Editing a minibinder against a cupin domain

A methionine, flexible and greasy, lay on a loop at the binding site of our target, a cupin type-2 domain-containing protein. Against it rested the first helix of a 78-residue minibinder. Every structure here was predicted, and every outcome came from comparing computed interfaces, with nothing measured.

The target: MRVTPPLPRMRTVRLDDLDSRMGPAARSLPLTDALGLSDAAMNVYELAPGDSFSYGFHAHAAQEEVFYVLAGTVTFRTLDGDVAVSAGELARFGPGEFQRGVNEGDERVRALAVGAPQDAGDTETLRECPDCGGETTQEITLADARDEIHTVCESCGTITGRFD

The starting binder: MSKEDEEILRKIFVMLNFFHELSPEDQEELVEVVFEFLGIKDEKLKEEVREVFEELKKNKHLPISAIIKYFRSILENR

Modelled complex:
Amino acid sequence: MRVTPPLPRMRTVRLDDLDSRMGPAARSLPLTDALGLSDAAMNVYELAPGDSFSYGFHAHAAQEEVFYVLAGTVTFRTLDGDVAVSAGELARFGPGEFQRGVNEGDERVRALAVGAPQDAGDTETLRECPDCGGETTQEITLADARDEIHTVCESCGTITGRFD
Amino acid sequence: MSKEDEEILRKIFVMLNFFHELSPEDQEELVEVVFEFLGIKDEKLKEEVREVFEELKKNKHLPISAIIKYFRSILENR
């Protein structure tokens, strides 16, 4: 039996050949498997006005994340306030740093996101809870009817989001 | 394939996009929901589908659309 050679390391991908994943962004193009990355995760995003990179304010336990804005302006909500990041600029969030990037402008945003290590670890999500009167940690759960996903306030049990 | 089957695949697609945010308990429940939604009763086929979910646990960037294409093929061949 012959040992097969390892797979070629060099790869190219055309973004137009990728299927977008569902999410809060108009397009979310996963590059990780397309490029065969082993140590990092990579995505290209397009945000229409009002879109965001994520459903909520969140932090990754292990992953640092860098956003390079290629077009438009992203507003990143952070625990220290909002920060605008425009075309030609980059933002980095370390492990445990909460953030949510939103297109609050009138123009379409394009951005490249890179995360490392590839496995982000546990995620903590913050959303406004109307019953608690502020942002609380959310559990992302399968609904009791098993037909949709809920975000549920961990402090009081109020459903703060429904996704179907 | 029926309109009901297409709606089932759409619901599974949405839920799988949240898979890594679910607790381990809800991840297992979602696997059982997929068996019920797709009508999977054969234990060998259940094992094959569980291997897909184990790969999804290991690879957060596994394309959900590829998983749905696989599930569609199960519905088409039942």

That methionine was target M22, met by binder F13, V14 and N17. Nearby, binder F18 sat among target Y55, I140, I149 and F163. The binder's second helix formed salt bridges with target R146, and a later loop reached target T32 and D33. Each trial was compared with the best design so far, which I'll call the parent.

Trial 1 was E21R, in the first helix, and predicted binding remained comparable. The glutamate had rested against target I140. Arginine kept that contact, reached target T123 and hydrogen-bonded to target T125. The extra contacts brought no clear benefit, so the parent stayed.

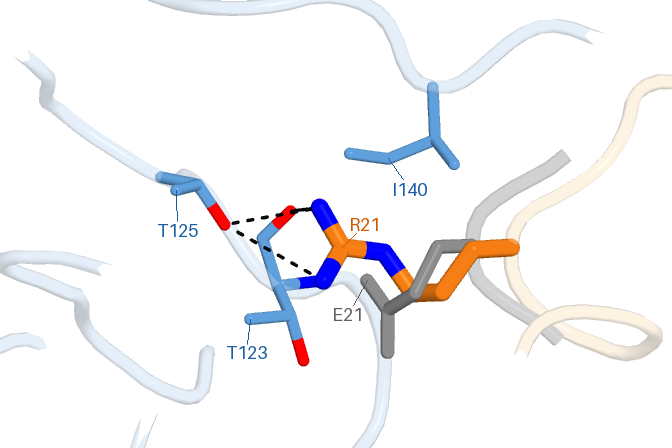
E21R beside target T123, T125 and I140, with the old side chain gray, the new one orange and target residues blue. In every panel, a dashed line is a polar contact in that particular model; some don't hold up in repeat predictions, and the text doesn't count them.

Trial 2, R10A/F18V, was a predicted regression from the parent. Binder R10 had only grazed target D164, whereas F18 had occupied the hydrophobic cluster. The variant could not be placed reliably. Valine may have been too small to replace the ring, but the two edits were not separated, and both were dropped.

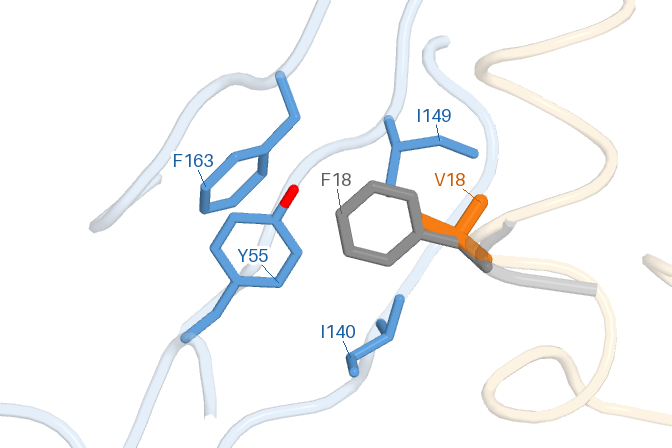
F18V, laid onto the parent's pose, among target Y55, I140, I149 and F163.

When trial 3 made F13E, predicted binding went up sharply. Glutamate lay against target M22, as phenylalanine had. The new contacts appeared elsewhere: binder V14 met target F163, binder L22 met target I149, and binder K60 met target D119. Perhaps a slimmer side chain let the binder settle more closely. This became the parent.

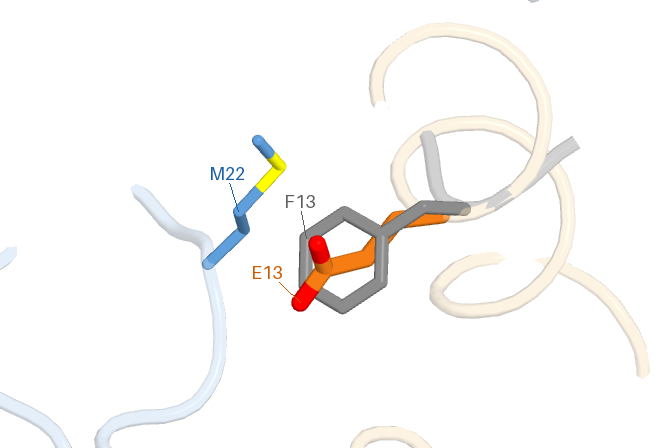
F13E beside target M22.

With E13W in place for trial 4, modelled binding was weaker than the parent's. Tryptophan touched target R21 as well as M22, and binder F18 also reached that methionine. But the recently gained contacts of binder L22 and K60 disappeared, as did that between binder M15 and target D147. A bulky ring here seemed to disturb the wider fit.

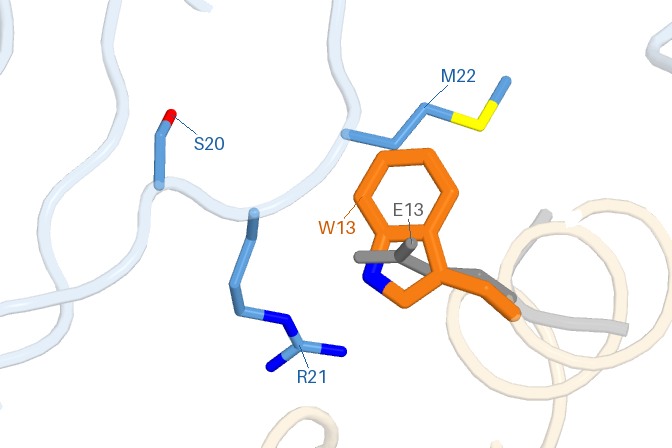
E13W beside target S20, R21 and M22.

After D26P in trial 5, predicted binding remained much the same. In the second helix, aspartate had touched target L142 and hydrogen-bonded to its backbone. Proline kept only the touch, while binder V14 and L22 lost target F163 and I149, respectively. That hydrogen bond appeared dispensable, though the edit was not kept.

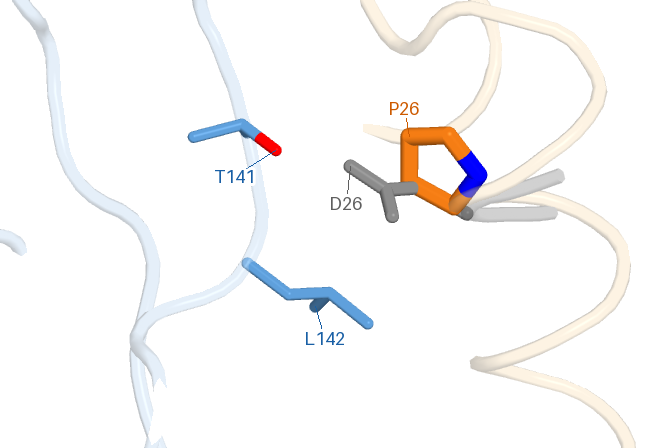
D26P beside target T141 and L142.

Trial 6, N59F, marked a large predicted regression. In the parent, this loop asparagine only brushed target D33, and the variant had no dependable pose. A large hydrophobic ring may have been ill suited beside an acidic residue, but so faint a contact did not explain so large a fall.

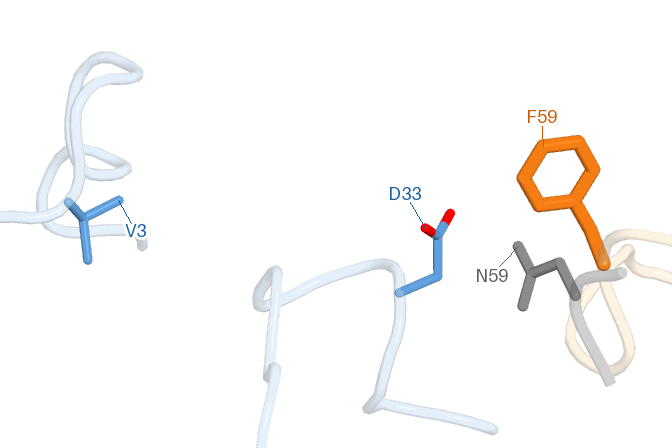
N59F with target V3 and D33.

When trial 7 made H61S in the same loop, expected binding went down. Histidine had leaned on target T32 and Q118, hydrogen-bonding to the latter's backbone. Serine bonded to target T32 but no longer reached Q118, suggesting that it was too short to span them. Hydrogen bonds from binder N17 to target R21 and binder S65 to target D19 also vanished.

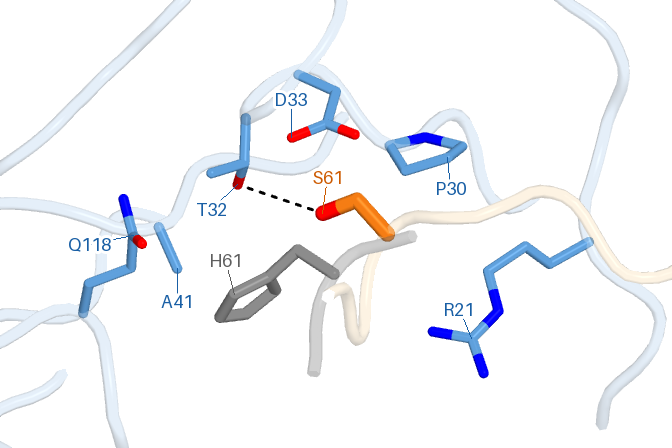
H61S with target residues including T32, D33, A41 and Q118.

With N17Q in trial 8, predicted binding was far weaker than the parent's. This first-helix asparagine had hydrogen-bonded to target R21, partly through backbone. Glutamine still bonded to that arginine but lost the backbone interaction, and binder S65 lost hold of target D19. The amide was the same, so one extra methylene probably upset the geometry.

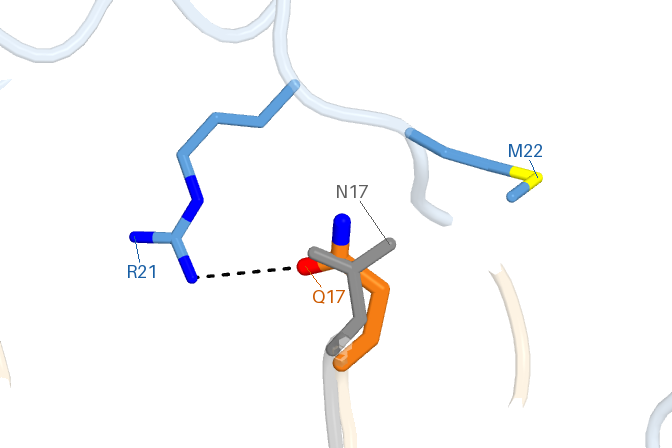
N17Q beside target R21 and M22.

After E13D in trial 9, modelled binding deteriorated. Aspartate kept the charge but made no stable contact with the target, and binder L22 slipped off target I149. Negative charge alone was apparently not enough. Taken with the two aromatic residues, this suggested that position 13 needed the reach to touch target M22 without a ring's bulk.

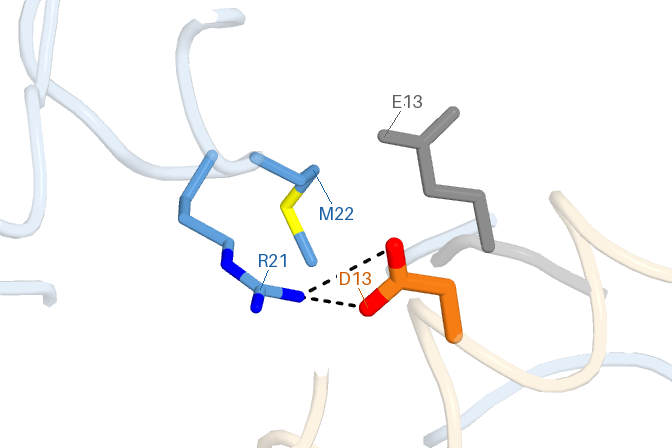
E13D with target R21 and M22.

Trial 10, L22K, was a steep predicted step down from the parent. Leucine, in the loop after the first helix, had nestled against target I140, T141 and I149. With lysine, no trustworthy arrangement emerged. The likely cost was pushing a charge, which prefers water, against a largely hydrophobic surface.

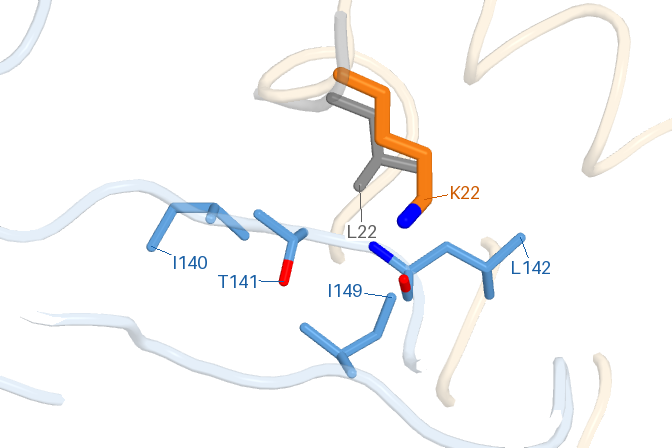
L22K, laid onto the parent's pose, beside target I140, T141, L142 and I149.

When trial 11 made A66E in the fourth helix, predicted binding stayed put. Alanine had made no consistent target contact, and glutamate brought its negative charge near the likewise negative target D19, with no evident penalty. The parent still carried only F13E.

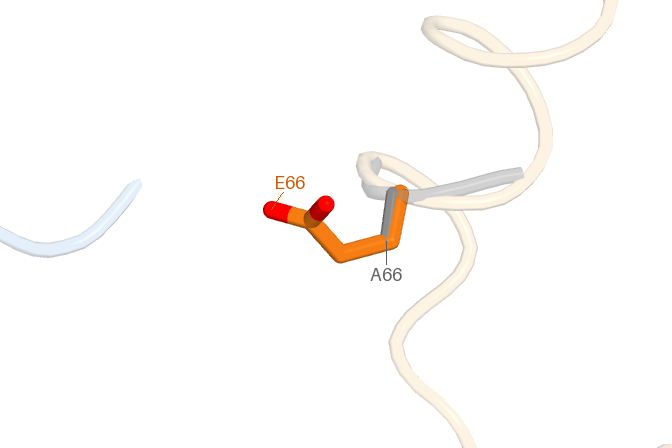
A66E, with no target residue close enough to be drawn.

With V14M/E21R in trial 12, computed binding was stronger than the parent's. Methionine kept valine's contacts with target M22, F163 and D164 and added I149. Arginine again reached beyond target I140, hydrogen-bonding to T125 and now to the backbone of T123. Binder K11 gained a hydrogen bond to the backbone of target D147, while binder M15 left target L142. Since E21R alone had changed little, fuller packing by methionine was a plausible cause, but that earlier trial had a different parent, and V14M was never tried alone. Both edits were carried forward.

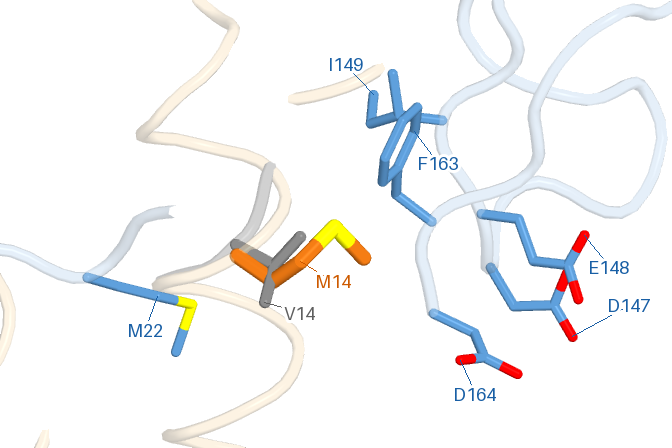
V14M among target residues including M22, I149, F163 and D164.

After F18I/H61N in trial 13, predicted binding deteriorated badly, and the binder's placement became uncertain. The edits removed both the ring that had sat among target Y55, I140, I149 and F163 and the ring that had spanned target T32 and Q118. Smaller side chains may have left gaps at either site, so neither edit could be blamed alone.

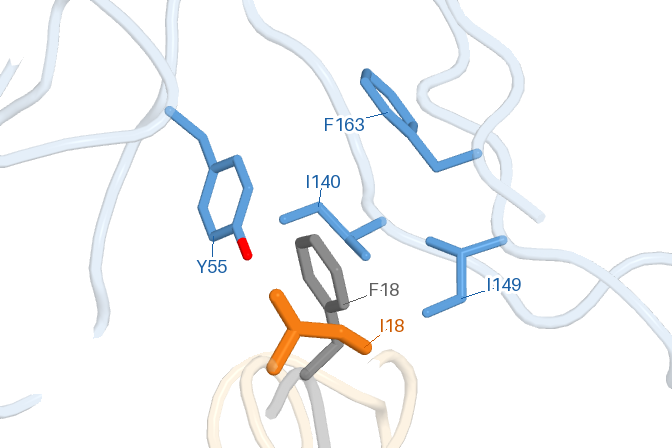
F18I among target Y55, I140, I149 and F163.

Trial 14, A66E again, was a predicted improvement on the parent, which now carried V14M/E21R. As before, an alanine with no stable contact gave way to a glutamate near the like charge of target D19. The contacts did not explain the gain, but the same edit had fared differently in a different parent, and this time it was kept.

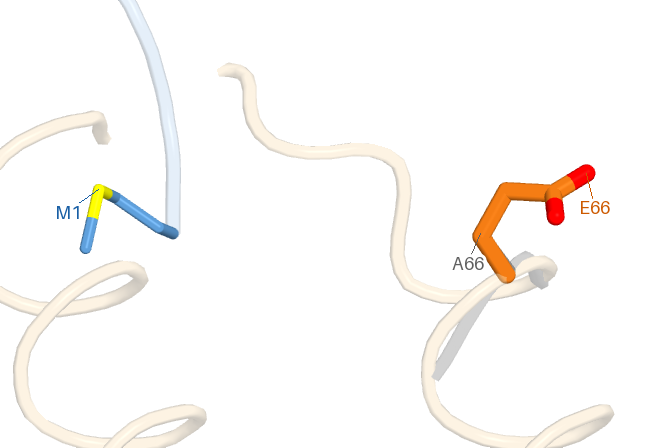
A66E with target M1.

When trial 15 made R10E/K60R, expected binding went down. Binder R10 had hydrogen-bonded to the backbone of target D164, whereas glutamate merely skimmed target M22. At binder position 60, arginine kept lysine's salt bridge to target D119, lost the packing against it, and bonded to the backbone of target G121. Reversing a charge near an acidic residue may have been the cost, although neither edit was isolated. Both were dropped.

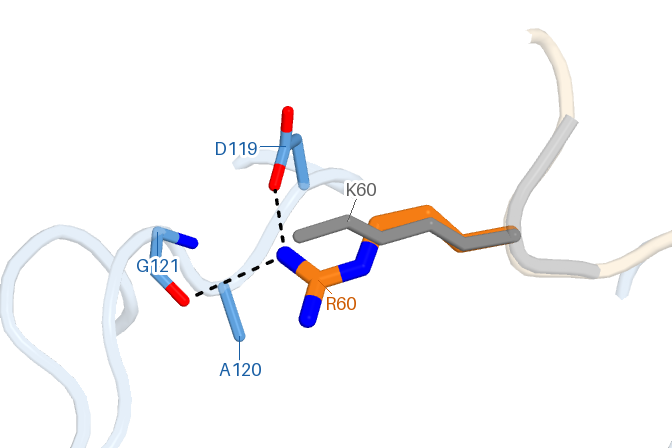
K60R beside target D119, A120 and G121.

The best design overall came from trial 14. It carried F13E/V14M/E21R/A66E and was predicted to bind far better than the start, with a confidently modelled interface.

Its sequence: MSKEDEEILRKIEMMLNFFHRLSPEDQEELVEVVFEFLGIKDEKLKEEVREVFEELKKNKHLPISEIIKYFRSILENR

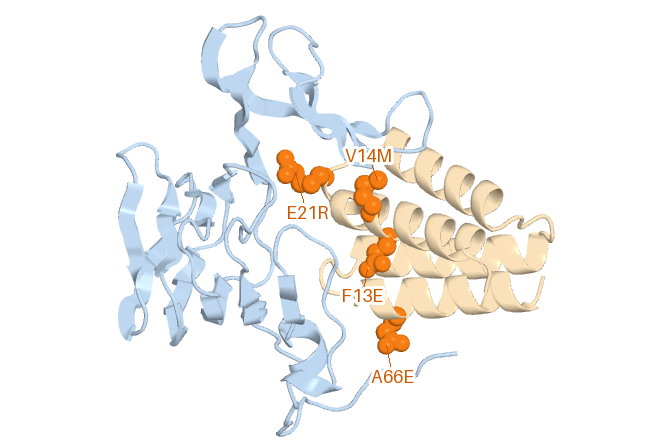
The whole final complex, with the target pale blue, the binder pale orange and the side chains of F13E/V14M/E21R/A66E as orange spheres.

So what did this target want from a binder? The predictions favored hydrophobic side chains over target Y55, I140, I149 and F163, supplied by binder F18, L22 and M14, the last introduced together with binder R21. Around target R21 and M22, they favored exact lengths: glutamate at binder position 13 and asparagine at 17. At the edges, the best design kept binder R10 at target D164, binder K60 at target D119, and binder H61 across target T32 and Q118. Binder E29 and E36 paired with target R146, though neither was varied, and binder E66 helped in only one parent.

The predictions argued against a ring or a shorter acid at binder position 13, a longer amide at 17, lysine at 22, phenylalanine at 59 and serine at 61. Less certainly, because those edits came in pairs, they also argued against shrinking binder F18 or giving up binder R10.